# Reading an antibody interface with a helix-turn-helix protein

A helix-borne glutamate, next to an alanine, sits amid the site that this antibody Fv addresses on a helix-turn-helix domain protein from Phascolarctobacterium. All structures and binding effects described here are computed predictions, not measurements.

Target: MQKYIGRQLKTARLNKKLTQEQIAEAVGLSAKHYGCIERGEVSTTVAVLTRLQQVLEFEVSIMIKK

Starting design: VH: EVQLVQSGAEVKKPGSSVKVSCKASGGSFRSHAMSWVRQAPGQGLEWMGVIVLIIDTANYAQKFQGRVTITADESTSTAYMELSSLRSEDTAVYYCARRSDSVSSDVFSYWGQGTLVTVSS VL: NFMLTQPHSVSESPGKTVTISCTRSSGSIGSDDVQWYQQRPGSAPTTVIYEDNKRPSGVPDRFSGSIDSSSNSASLTISGLKTEDEADYYCQSFDNDTLSKVFGGGTKLTVL

Backbone model:
């Protein structure tokens, strides 16, 4: 899950041509911590992820398999 | 070389609002965020919030949520911080600050000269 | 959220070495980077250390920063102390749970 979310964030950030620093500042994270989230090295909260989705204007697709 | 020049000192009554300006020169305005930090007399530094101009997004410290608005005008290279419902404890020097282009961390490398806001009856 | 605690004041003689501590109240000091700012009376702060132990261009190498995981603290060390080093010093880190930047309470360095 963490690596999937991290790849989605990276793709969205690069599509908007933003640096890790720029997105981290917008959501109130350090650049170091955001980079860890993007690489799947740490988890993030729903609150932080929601703000990232709003700033990056993307939807996280969660496939729920039966 | 980046320079940040702030508006002059203000004296305000409780319950009013103040809007401090911060004009940037010597660098790209749009590509960098602008933070606001305040310092009450004899006290430490307190982060208030930031505007990230490239995505037109502001983020505020929880303490100031609902009372602070941070905006920017790209045409004048000027950021603004507005604090409403002023109280005597809002008496402080207000600084704008941003990071250097050459540093990847969230460090405040450039600071404005500060704007004293005095809230008194 | 957490606090960063600094001694209120420290003093030392010119030529000597001083260390200013910055202790994190909860969570690990190593979970994010620590910055140090110098503020002379009547002036805006300036950066002397970033990313725990790096110096911006123009900051003398007698300024150094370190992290001690066992005491959950960061330290600013100033060797070869000069009268011009007399200032207030603030540590700063990030609270990624409250999405805010946290400053220490500040330390007044007196050079006697």
């Amino acid at each position: 899950m963490q690596k999937y979310i991290g790849r989605q964030l990276k793709t969205a950030r690069l599509n908007k041509k933003l640096t890790q620093e720029q997105i981290a500042e917008a959501v109130g994270l350090s650049a170091k911590h955001y980079g860890c989230i993007e690489r799947g090295e740490v988890s993030t909260t729903v609150a932080v992820l929601t703000r990232l989705q709003q700033v990056l204007e993307f939807e996280v697709s969660i496939m729920i398999k039966k | 070389e980046v320079q940040l020049v702030q508006s002059g000192a203000e004296v305000k009554k409780p319950g009013s609002s103040v809007k401090v300006s911060c004009k940037a020169s010597g660098g790209s305005f749009r590509s960098h965020a602008m933070s606001w930090v305040r310092q009450a007399p004899g006290q430490g530094l307190e982060w208030m919030g930031v505007i990230v101009l490239i995505i037109d997004t502001a983020n505020y410290a929880q303490k100031f949520q609902g009372r602070v608005t941070i905006t920017a005008d790209e045409s004048t290279s000027t950021a603004y911080m507005e604090l409403s419902s002023l109280r005597s404890e809002d008496t402080a020097v207000y600084y704008c600050a941003r990071r250097s282009d050459s540093v990847s961390s969230d460090v405040f490398s450039y600071w404005g000269q500060g704007t004293l806001v005095t809230v008194s009856s | 959220n957490f606090m960063l605690t600094q001694p209120h004041s420290v003093s030392e003689s010119p030529g000597k070495t001083v260390t200013i501590s910055c202790t994190r109240s909860s969570g690990s000091i190593g979970s994010d980077d620590v910055q140090w700012y110098q503020q002379r009376p009547g002036s805006a702060p300036t950066t002397v250390i970033y990313e725990d132990n790096k110096r911006p261009s123009g900051v003398p190498d007698r300024f150094s920063g370190s992290i001690d995981s066992s005491s959950n603290s960061a330290s600013l060390t100033i060797s070869g102390l000069k009268t011009e080093d007399e200032a207030d010093y603030y540590c700063q880190s990030f609270d990624n749970d409250t999405l805010s930047k946290v400053f220490g309470g500040g330390t007044k360095l007196t050079v006697l």

HC and LC mark the antibody's heavy and light chains, each numbered sequentially, and unmarked residues are the target's. Each round is compared with the template, the best design so far, which changes only where stated.

1. Q: HC Val52 rests against target Glu25 and Ala26. Is lysine in its place affinity-enhancing, affinity-reducing or affinity-neutral? A: Strongly affinity-reducing, by prediction. No reliable pose emerges, and a long, charged side chain probably overfills this spot.

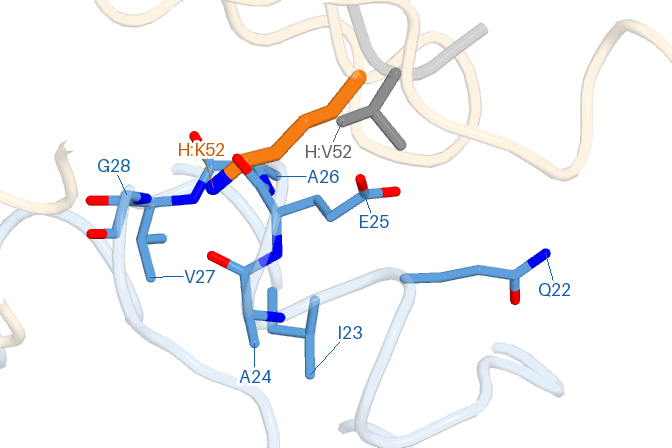
Lysine (orange) in place of HC Val52 (gray), overlaid on the earlier pose, with target residues Gln22 through Gly28 (blue). Only one of the repeated predictions is pictured each time, with dashes for its possible hydrogen bonds; some don't hold up in repeat predictions, and the text doesn't count them.

2. Q: LC Asn96 touches Leu29 and His33 and hydrogen-bonds to the Ser30 backbone. Does leucine in its place improve complementarity? A: No, predicted binding worsens. The pose is uncertain, but leucine lacks the amide that makes that bond, a likely cost.

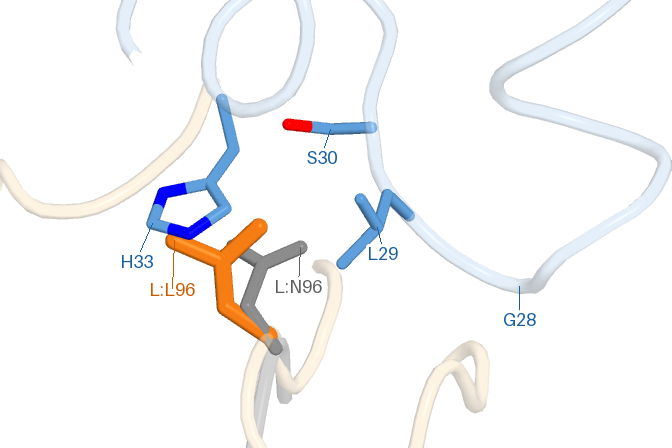
Leucine in place of LC Asn96, overlaid on the earlier pose, with Ser30 and His33.

3. Q: HC Arg99 lies against Glu21 and forms a salt bridge with it. Is phenylalanine in its place enhancing, neutral or detrimental? A: Highly detrimental to modelled affinity. No convincing pose is found, plausibly because a neutral ring cannot pair with the carboxylate.

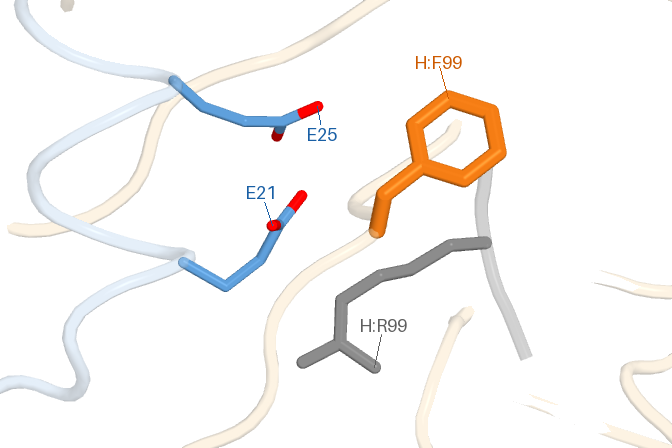
Phenylalanine in place of HC Arg99, with Glu21 and Glu25.

4. Q: How would you categorise arginine in place of HC Thr57, which contacts Ala26? A: About affinity-neutral, as computed, so threonine stays. Arginine only grazes Gln54 and Val55, HC Ile55 loses Ala26, and LC Leu99 trades Gly28 for Arg51. These changes may cancel out.

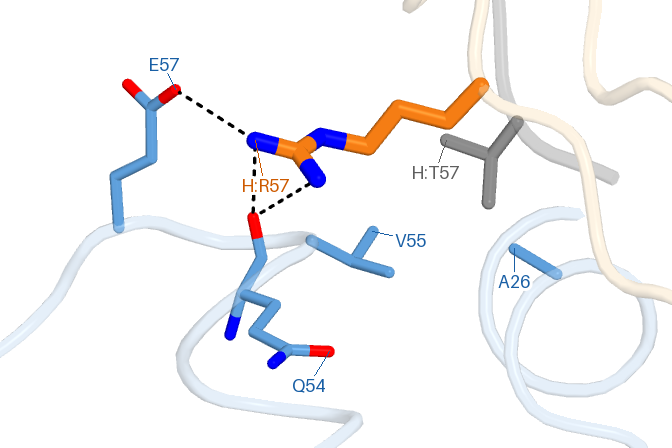
Arginine in place of HC Thr57, with Ala26, Gln54 and Val55.

5. Q: HC Ile55 nestles against Leu18, Ala26 and Val55. Does leucine in its place improve the fit? A: Yes, predicted binding improves, and this becomes the template. Leucine keeps those contacts and adds Ile23. Branching farther from the backbone apparently suits this hydrophobic patch.

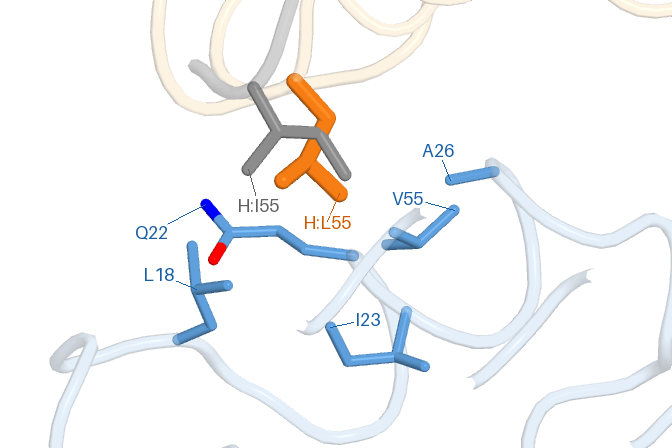
Leucine in place of HC Ile55, with target Leu18, Ile23, Ala26 and Val55.

6. Q: How would you classify glutamate in place of HC Leu55, which covers that same patch? A: Severely detrimental, the prediction says. The complex has no dependable pose. Burying a carboxylate among nonpolar side chains probably strips away its water without offering a partner.

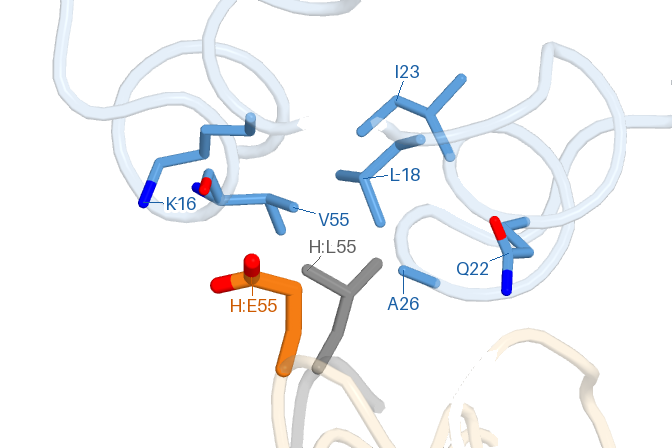
Glutamate in place of HC Leu55, with target Lys16, Leu18, Ile23 and Val55.

7. Q: HC Val50 only brushes Glu25. Does arginine in its place enhance affinity, reduce it or leave it alone? A: It sharply reduces predicted affinity. No trustworthy pose results. Despite the nearby opposite charge, there may be too little room for arginine.

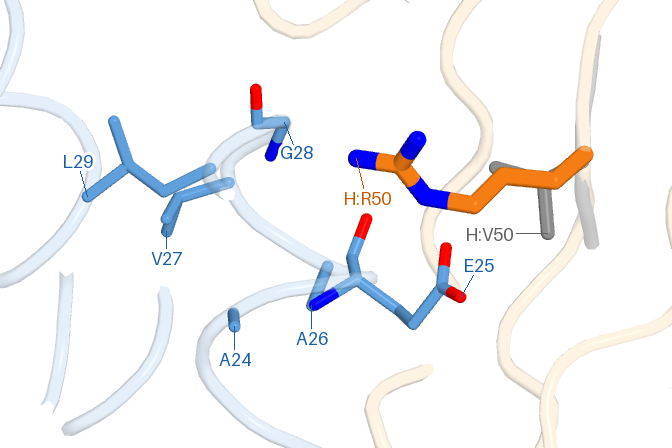
Arginine in place of HC Val50, overlaid on the earlier pose, with Ala24 through Leu29.

8. Q: LC Asn96 bonds to the Ser30 backbone and touches His33 in this template. Does aspartate in its place improve complementarity? A: No, modelled binding worsens greatly. The pose is unresolved. Aspartate keeps the shape but adds charge and cannot donate a hydrogen bond, suggesting that the neutral amide matters.

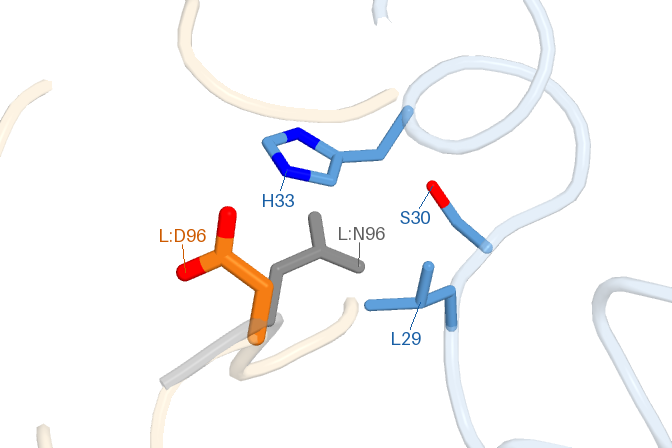
Aspartate in place of LC Asn96, overlaid on the earlier pose, with Leu29, Ser30 and His33.

9. Q: HC Asn59 now hydrogen-bonds to Arg51 and the backbones of Glu25 and Ala26. Is glycine in its place enhancing, neutral or detrimental? A: Very detrimental to computed affinity. No clear pose appears. Removing the side chain presumably forfeits those bonds and may loosen the local backbone.

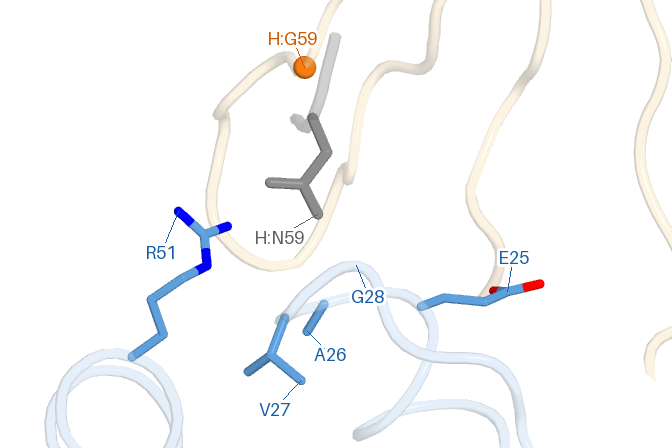
Glycine in place of HC Asn59, with Glu25, Ala26 and Arg51.

10. Q: HC Ala33 sits against Glu25. Which category fits lysine in its place? A: Affinity-reducing, by a wide predicted margin. The antibody cannot be placed reliably. Crowding where a methyl group fits likely outweighs any attraction to the glutamate.

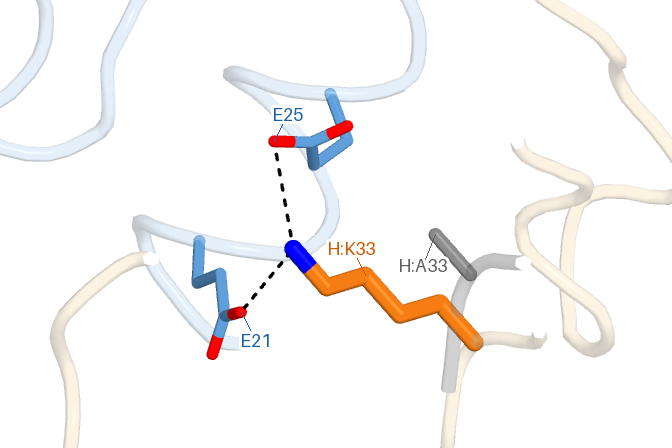
Lysine in place of HC Ala33, with Glu21 and Glu25.

11. Q: Does isoleucine in place of HC Val52, which meets Glu25 and Ala26, improve the fit? A: No, predicted binding worsens. The pose shifts, putting isoleucine against Ala26, Val27 and Gly28. HC Ala33 and HC Arg99 gain interactions with Glu25, and HC Leu55 with Arg51, but HC Ile54 leaves Leu18 and Gln22, and HC Ser31 loses its Gln22 bond. Even one extra carbon seems too much here.

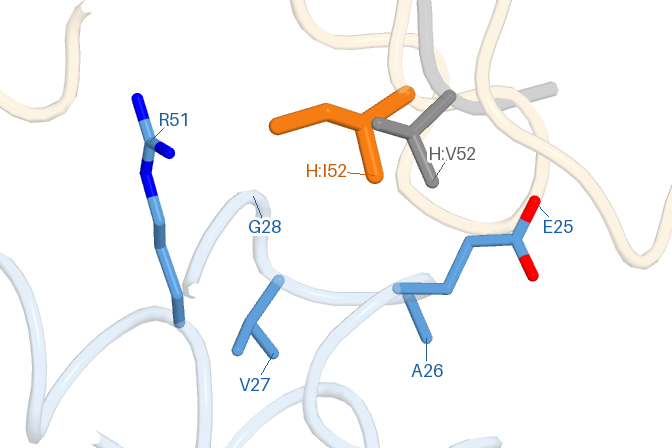
Isoleucine in place of HC Val52, the old binder overlaid on the new pose, with Glu25 through Gly28 and Arg51.

12. Q: How would you classify threonine in place of LC Asn96, the partner of Ser30 and His33? A: Strongly detrimental, as modelled. No firm pose emerges. Threonine is polar, but its shorter, branched side chain probably cannot reproduce the amide's bond.

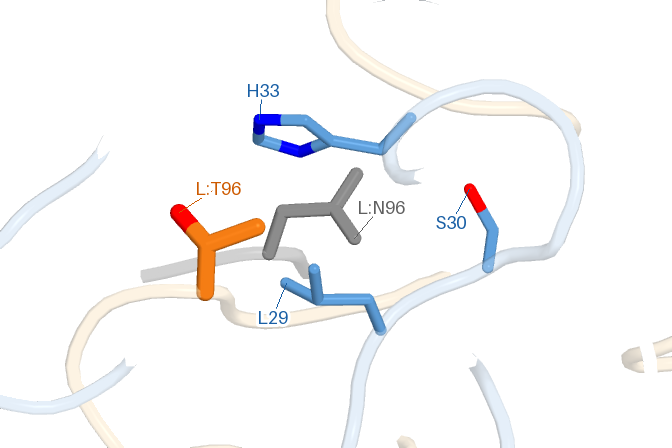
Threonine in place of LC Asn96, with Leu29, Ser30 and His33.

13. Q: HC Asn59 links to Glu25, Ala26 and Arg51. Is tryptophan in its place affinity-enhancing, affinity-reducing or affinity-neutral? A: Heavily affinity-reducing, by prediction. The pose is undetermined. Since a large ring fares poorly, as glycine does, the position seems to need compact hydrogen bonding.

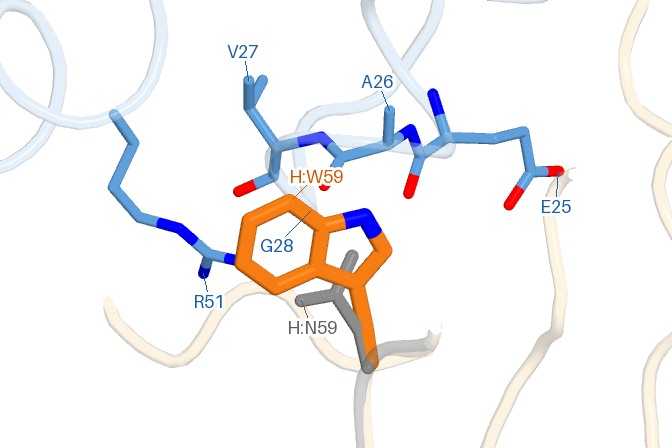
Tryptophan in place of HC Asn59, overlaid on the earlier pose, with Glu25, Ala26 and Arg51.

14. Q: HC Asp106 touches Ser30 and bonds to the Ala31 backbone, but lies near the like-charged Glu25. Does proline in its place improve complementarity? A: No, predicted binding is about unchanged, so aspartate stays. Proline makes no lasting contact, HC Leu55 loses Ala26, and HC Asn59 loses its bonds to the target backbone. Relief from repulsion may offset these losses.

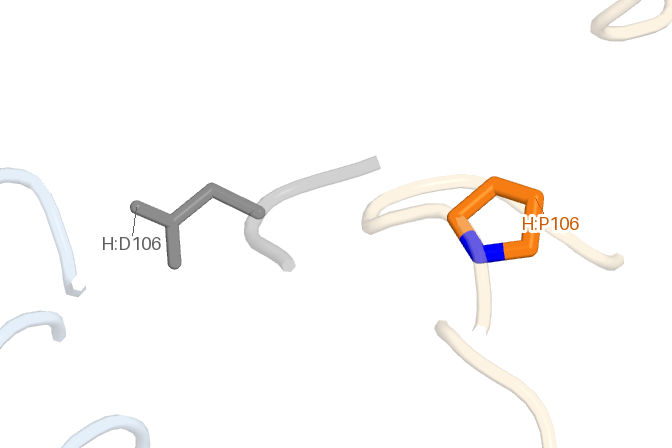
Proline in place of HC Asp106, the old binder overlaid on the new pose.

15. Q: LC Thr98 has no consistent contact with the target. Is alanine in its place enhancing, neutral or detrimental? A: Enhancing, as computed, and the substitution joins the template. Alanine makes no stable contact either, while HC Leu55 loses Ala26 and LC Phe94 loses Gly28. The contacts do not explain the gain.

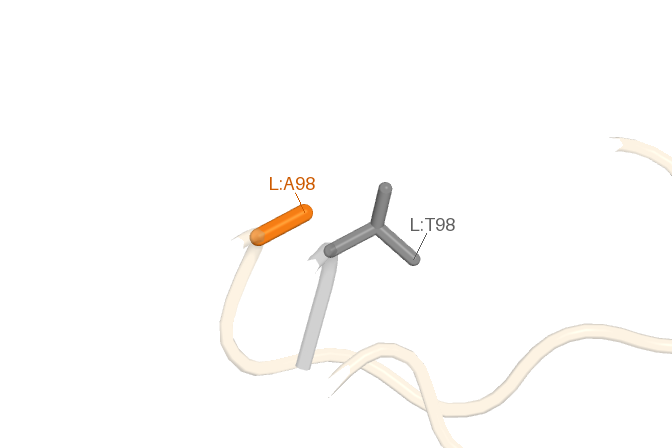
Alanine in place of LC Thr98.

16. Q: LC Leu99 leans on Gly28, Leu29 and Arg51. How would you categorise histidine in its place? A: Affinity-enhancing, by prediction, and it is carried forward. Histidine touches Gly28 and hydrogen-bonds to its backbone. HC Leu55 regains Ala26 and LC Phe94 regains Gly28, though HC Asn59 loses Arg51. Glycine leaves its backbone accessible, which likely suits a polar ring.

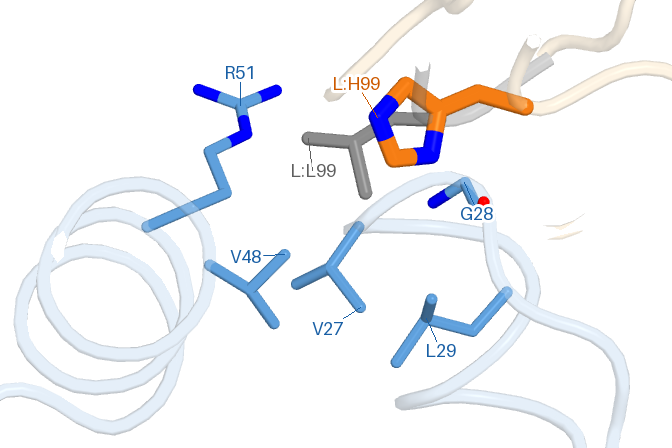
Histidine in place of LC Leu99, with Gly28, Leu29 and Arg51.

The best design combines leucine in place of HC Ile55, alanine in place of LC Thr98 and histidine in place of LC Leu99. It ranks far above the start, and its interface is predicted with moderate confidence.

Final design: VH: EVQLVQSGAEVKKPGSSVKVSCKASGGSFRSHAMSWVRQAPGQGLEWMGVIVLILDTANYAQKFQGRVTITADESTSTAYMELSSLRSEDTAVYYCARRSDSVSSDVFSYWGQGTLVTVSS VL: NFMLTQPHSVSESPGKTVTISCTRSSGSIGSDDVQWYQQRPGSAPTTVIYEDNKRPSGVPDRFSGSIDSSSNSASLTISGLKTEDEADYYCQSFDNDAHSKVFGGGTKLTVL

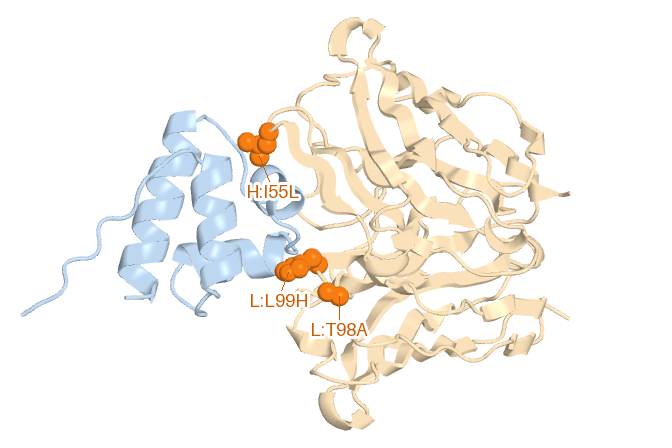
The final complex, target pale blue and antibody pale orange, with side chains that differ from the start as orange spheres.

What does this target want? The predictions favor leucine at HC 55 for the hydrophobic patch of Leu18, Ile23, Ala26 and Val55, and arginine at HC 99 beside Glu21. They favor side chains that hydrogen-bond to the target's backbone: HC Asn59 to Glu25 and Ala26, LC His99 to Gly28, and LC Asn96 to Ser30. Alanine is preferred to threonine at LC 98, for reasons that remain unclear.

Around Glu25, the predictions favor the small side chains of HC Ala33, HC Val50 and HC Val52. They argue against long, positive residues at those positions, against an acid in the hydrophobic patch, and against giving up either asparagine's amide.